# A Nanobody Against a PqqD Family Protein: Mutations at the Interface

The target is a PqqD family protein from Paenibacillaceae.

Target sequence: MNHYIRKSSCETIVLDDETMILNPESLTITKISQVGGFCWSQLSAAQSVHTLSAAVQEHYGDTELSVEQDITEFLFDLLECGLIEAKE

Starting nanobody: QVQLQESGGGLVQAGGSLRLSCAASGSINGILDGGWYRQAPGKQRELVAAITSDGNTDYANSVKGRFTISRDNAANTVYLQMNSLKPEDTAVYYCNVNLERRLGLEQEYWGQGTQVTVSS

Every structure and every effect on binding described here was computed by a prediction model; none was measured in a laboratory.

## Trial 1: E106Y

Numbering runs straight along each chain. E106 sat in the nanobody's long third loop, CDR3, beside K31 on a strand of the target. It formed a salt bridge with that lysine, packed against it, and shared a backbone-to-backbone hydrogen bond with it. The mutation put a tyrosine there.

The variant was expected to be a weaker binder, and the incumbent stayed. The model found no placement it could trust, so no new contacts can be read. A likely factor is charge: tyrosine is neutral and cannot replace glutamate's salt bridge to K31.

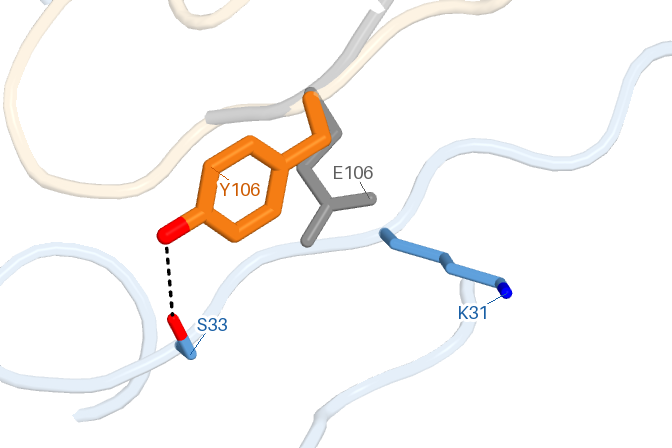
E106Y, with the old side chain in gray, the new one in orange, and target residues K31 and S33 in blue. The close-ups each come from a single predicted structure, whose polar contacts are dashed; the description keeps to bonds found in a majority of the models.

## Trial 2: L105F

L105, also in CDR3, packed on the target's I32, F74 and D77, a mostly greasy surface between a strand and a helix. The mutation exchanged leucine for phenylalanine, which is also hydrophobic but larger and aromatic.

This too was expected to be a weaker binder, so the incumbent was kept. The predicted pose was unreliable and shows no dependable contacts. The ring may simply have been too bulky for the space leucine filled.

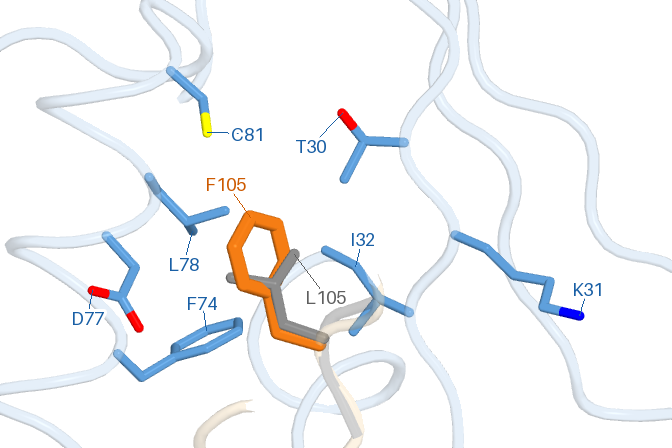
L105F, shown with target residues T30, K31, I32, F74, D77, L78 and C81.

## Trial 3: L103I

L103 in CDR3 packed on V35, D70, I71 and F74 of the target, while its backbone hydrogen-bonded to the backbone of G36. Isoleucine has the same atoms as leucine, but branches closer to the backbone.

The model expected the isoleucine variant to be a weaker binder, and the incumbent remained in place. Again, the complex was not placed with confidence. Since hydrophobicity and size barely changed, side-chain shape is the likelier cause.

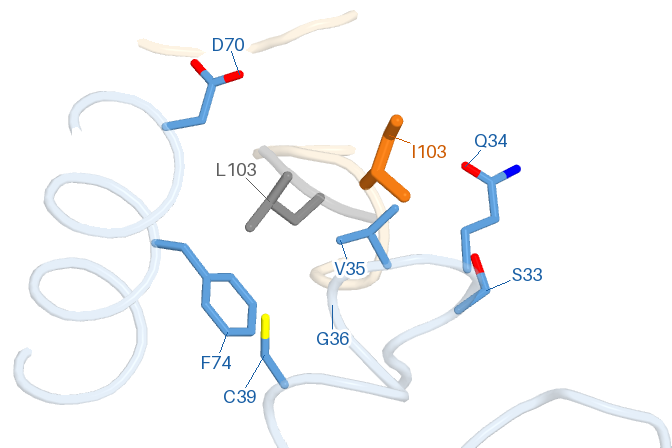
L103I, with the variant laid onto the earlier design's pose, near target residues S33, Q34, V35, G36, C39, D70 and F74.

## Trial 4: G104F

G104 has no side chain beyond a hydrogen. Its contribution in CDR3 was a backbone-to-backbone hydrogen bond with S33, in a loop of the target. The mutation introduced a large aromatic group.

With phenylalanine, the nanobody was expected to be a weaker binder, leaving the incumbent unchanged. No trustworthy arrangement emerged from the model. One plausible reason is size: a bulky ring may not fit where the loop ran close to the target.

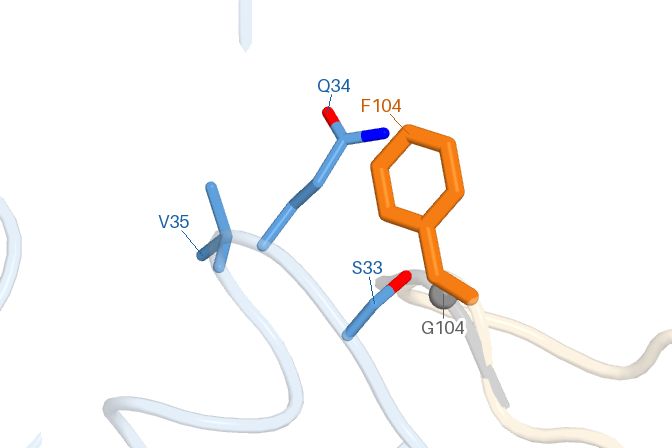
G104F, shown with target residues S33, Q34 and V35.

## Trial 5: L103F

This mutation returned to L103, with its packing on the target's V35, D70, I71 and F74 and its backbone bond to G36. Here the replacement was phenylalanine.

The variant was expected to be about as strong a binder as the incumbent, which was retained. F103 kept all the earlier contacts and added packing on G36 and C39. Elsewhere, R102 gained packing on F74 while L105 lost its contact with D77. This part of the target seems able to accept a larger hydrophobic group, though the extra contact brought no clear predicted benefit.

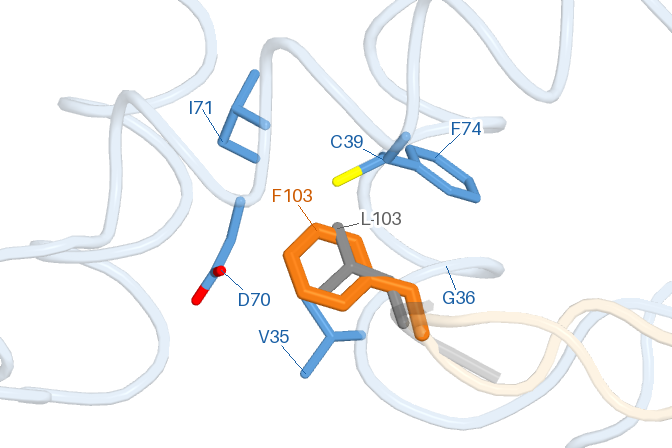
L103F, shown with target residues V35, G36, C39, D70, I71 and F74.

## Trial 6: E106D

E106 still held its salt bridge, packing and backbone hydrogen bond with the target's K31. Aspartate carries the same negative charge on a side chain one carbon shorter.

It was expected to be a weaker binder, and the incumbent stood. The model could not settle on a dependable pose. Because the charge was preserved, reduced reach toward K31 is a reasonable inference.

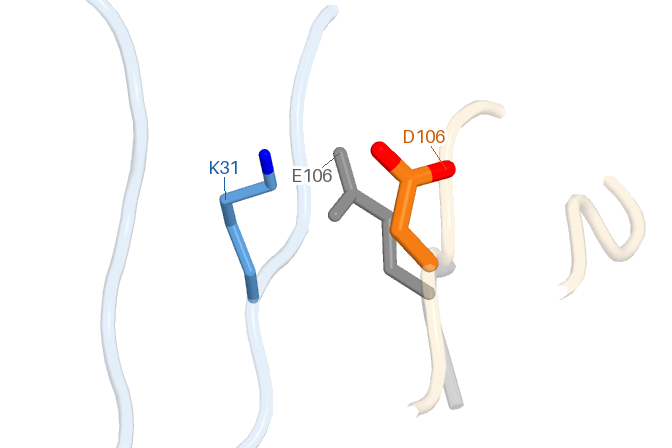
E106D, shown with target residue K31.

## Trial 7: R102P

R102 in CDR3 made salt bridges with D70 and E73 on a target helix and packed on E73. The mutation replaced this long, positively charged side chain with proline, which is compact, uncharged and conformationally restricted.

The result was expected to be a far stronger binder, and R102P was carried forward into a new incumbent. P102 packed on both D70 and E73. R101 added a salt bridge with E73, and L105 reached T30, but E106 lost its salt bridge with K31 and Q107 its packing on C81. This mixed exchange does not explain so large a gain; proline's rigidity may have helped hold the loop in a suitable shape.

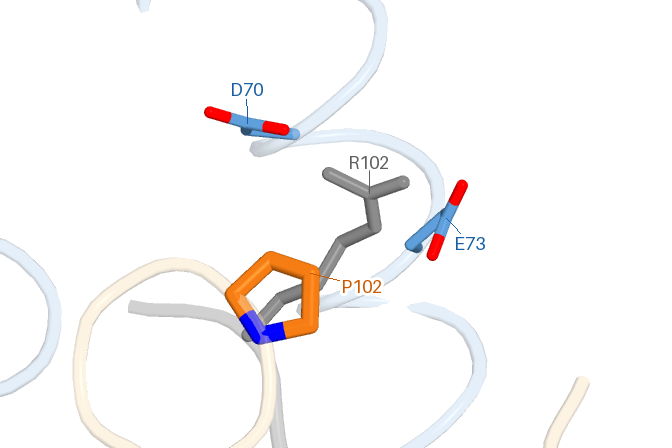
R102P, shown with target residues D70 and E73.

## Trial 8: N29R

N29 lies in the first loop, CDR1, and had no steady contact with the target. The mutation, made on the incumbent with P102, offered a long, positively charged side chain.

Little changed: the variant was expected to be about as strong a binder, and N29 was kept. R29 did form a salt bridge with the target's D70. The contacts do not show why this added no clear benefit.

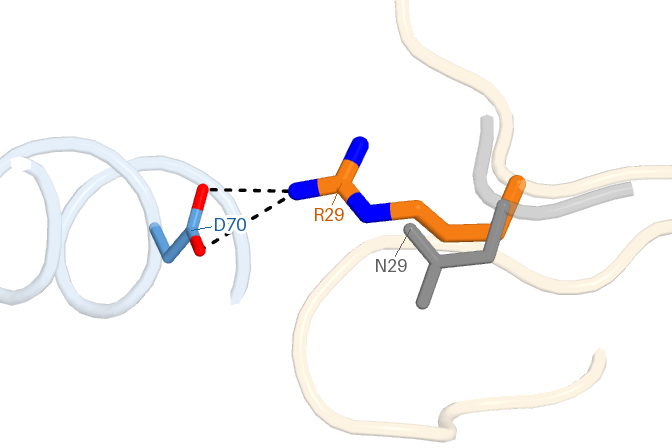
N29R, shown with target residue D70.

## Trial 9: G104R

G104 continued to pair backbone to backbone with the target's S33. This time the mutation introduced arginine, long and positively charged.

The variant was expected to be a far weaker binder, so glycine remained. Its pose was too uncertain to interpret. Like phenylalanine in the earlier trial, arginine is much larger than glycine, and crowding is again the simplest explanation.

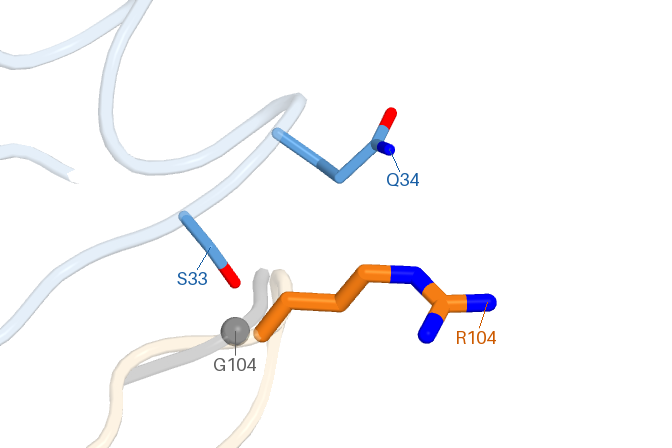
G104R, shown with target residues S33 and Q34.

## Trial 10: E106D

The same mutation was now tried beside P102. In this incumbent E106 no longer formed a salt bridge with K31, but it kept its packing and backbone hydrogen bond there. It also lay near the target's E18, a residue of like charge.

Aspartate was expected to make a far weaker binder, and E106 was retained. Once more the model gave no reliable placement. Aspartate keeps the negative charge near E18 while offering a shorter side chain to pack on K31, which may explain the loss.

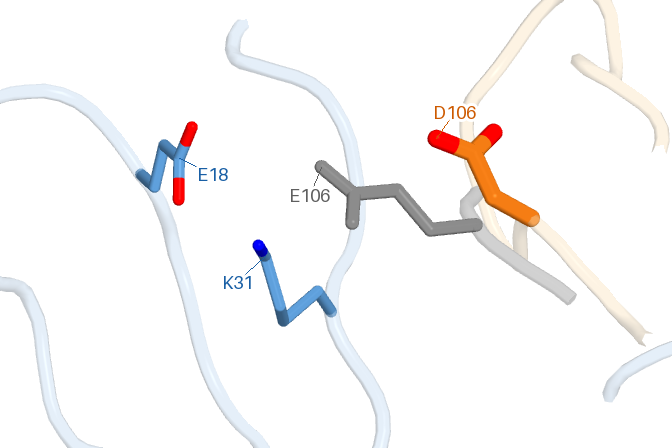
E106D on the design carrying P102, shown with target residues E18 and K31.

## Trial 11: Q107R

Q107, near the end of CDR3, made only marginal contact with D77 and C81 on the target's helix. The mutation replaced its neutral, polar side chain with a positively charged one.

The arginine variant was expected to be a stronger binder. It became the incumbent, now carrying both R102P and Q107R. R107 formed salt bridges with D77 and E80 and packed on E80. Nearby, the backbone of Q1 hydrogen-bonded to E73, and S27 packed on E73. Opposite charges offer a straightforward likely reason.

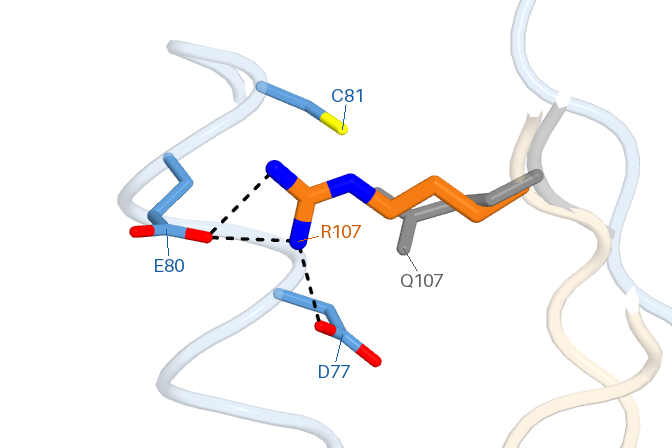
Q107R, shown with target residues D77, E80 and C81.

## Trial 12: R101V

R101 in CDR3 made salt bridges with the target's E73 and D77 and packed on D77. Valine is smaller, hydrophobic and uncharged.

The variant was expected to be a weaker binder, and R101 stayed. V101 only grazed D77. Contacts to E73 from Q1, S27 and P102 disappeared, although R107 gained packing on D77 and Q1 on F76. Losing a positive charge beside two acids probably mattered.

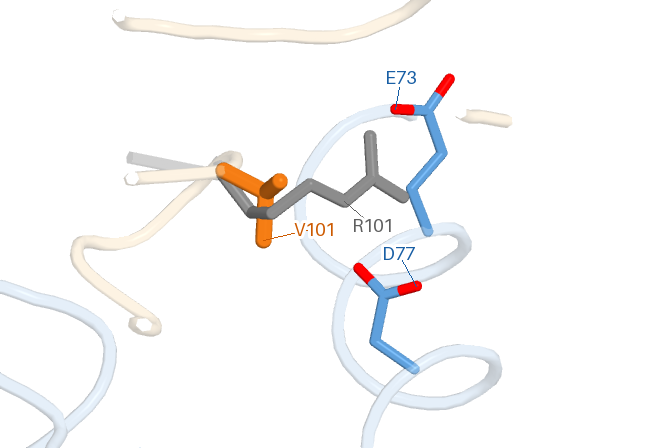
R101V, shown with target residues E73 and D77.

## Trial 13: P102N

P102 packed on D70 and E73 of the target. Asparagine brought a polar side chain capable of hydrogen bonding, and a more flexible backbone.

The model expected a weaker binder, so proline was kept. N102 did hydrogen-bond to E73, and R107 gained packing on D77 and C81. Against that, R101 lost its salt bridge with E73, and Q1 and S27 lost their contacts there. Greater loop flexibility may have contributed.

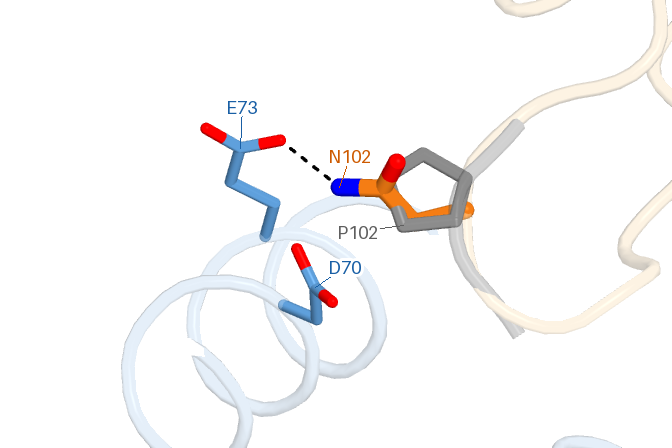
P102N, shown with target residues D70 and E73.

## Trial 14: E106D

E106, still near E18 and still packed on and backbone-bonded to K31 of the target, was again changed to aspartate, now with both P102 and R107 present.

This combination was expected to be a far weaker binder, and the incumbent held. No pose was secure enough to show replacement contacts. The shorter side chain remains the likeliest explanation.

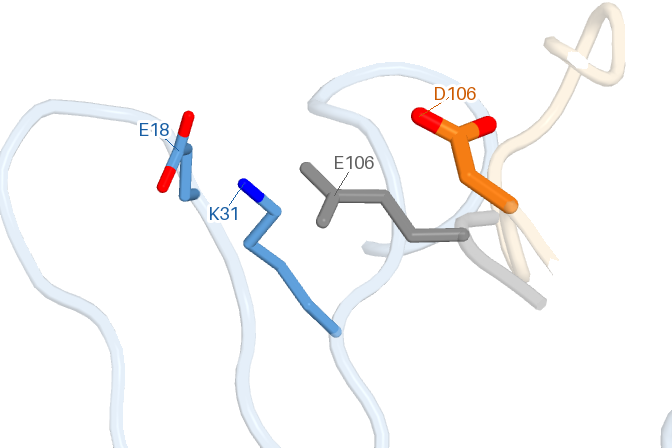
E106D on the design carrying P102 and R107, shown with target residues E18 and K31.

## Trial 15: R101N

R101 again started with its salt bridges to the target's E73 and D77 and its packing on D77. Asparagine is shorter and polar, but neutral.

The variant was expected to be a far weaker binder, and arginine remained. N101 formed a hydrogen bond to D77, but both salt bridges were gone, as were the contacts of Q1, S27 and P102 with E73. A neutral hydrogen bond was probably a poor substitute for charge pairing.

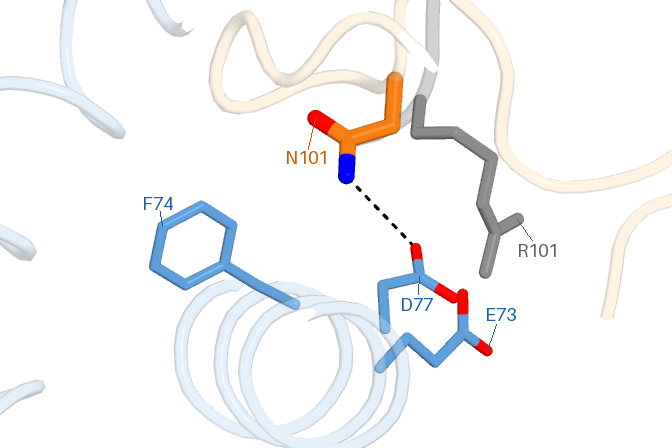
R101N, shown with target residues E73, F74 and D77.

## Trial 16: R101H

The last mutation at R101, facing the same two target acids, introduced histidine, an aromatic residue that is usually mostly neutral near physiological pH.

It was expected to be a far weaker binder, and the incumbent was unchanged. H101 hydrogen-bonded to D77 and packed on it, but made no salt bridge. Q1 and S27 lost their contacts with E73; R107 exchanged packing on E80 for packing on C81. Reduced positive charge is again a likely cause, though the contacts do not show why histidine and asparagine fared worse than valine.

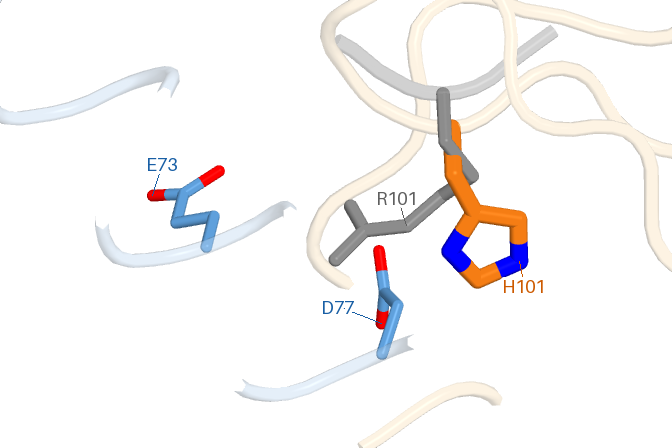
R101H, shown with target residues E73 and D77.

## The Final Design: R102P and Q107R

The best design carried R102P and Q107R, and was expected to be a far stronger binder than the starting nanobody.

Final nanobody: QVQLQESGGGLVQAGGSLRLSCAASGSINGILDGGWYRQAPGKQRELVAAITSDGNTDYANSVKGRFTISRDNAANTVYLQMNSLKPEDTAVYYCNVNLERPLGLEREYWGQGTQVTVSS

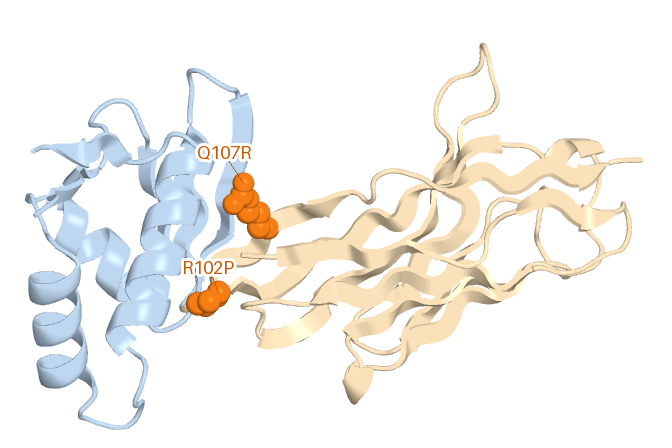
The whole final complex, with the target in pale blue, the binder in pale orange, and the mutated side chains P102 and R107 as orange spheres.

## What This Target Wants from a Binder

The predictions favor a CDR3 that lays hydrophobic side chains and its own backbone against the target, with positive charges placed beside the helix bearing D70, E73, D77 and E80.

Position 101 favors arginine: valine, asparagine and histidine were all predicted to weaken binding. At 107, arginine was favored over glutamine. Yet positive charge is not enough by itself. Proline was favored over arginine at 102 despite the lost salt bridges, and over asparagine too, while arginine at 29 reached D70 without a clear gain.

In the middle of the loop, 103 favors leucine or, about equally in the starting design, phenylalanine; isoleucine was unfavorable. Position 105 favors leucine over phenylalanine. Position 104 favors glycine, and the large side chains tried there should be avoided. Position 106 favors glutamate beside K31. Tyrosine was unfavorable in the starting design, and aspartate was unfavorable in all three backgrounds tested, so the same charge on a shorter side chain is not an equivalent choice.

Contacts from Q1 and S27 to E73 appeared with R107 and vanished in every later variant at 101 or 102. They may help, but neither residue was mutated, so their own contribution remains unknown.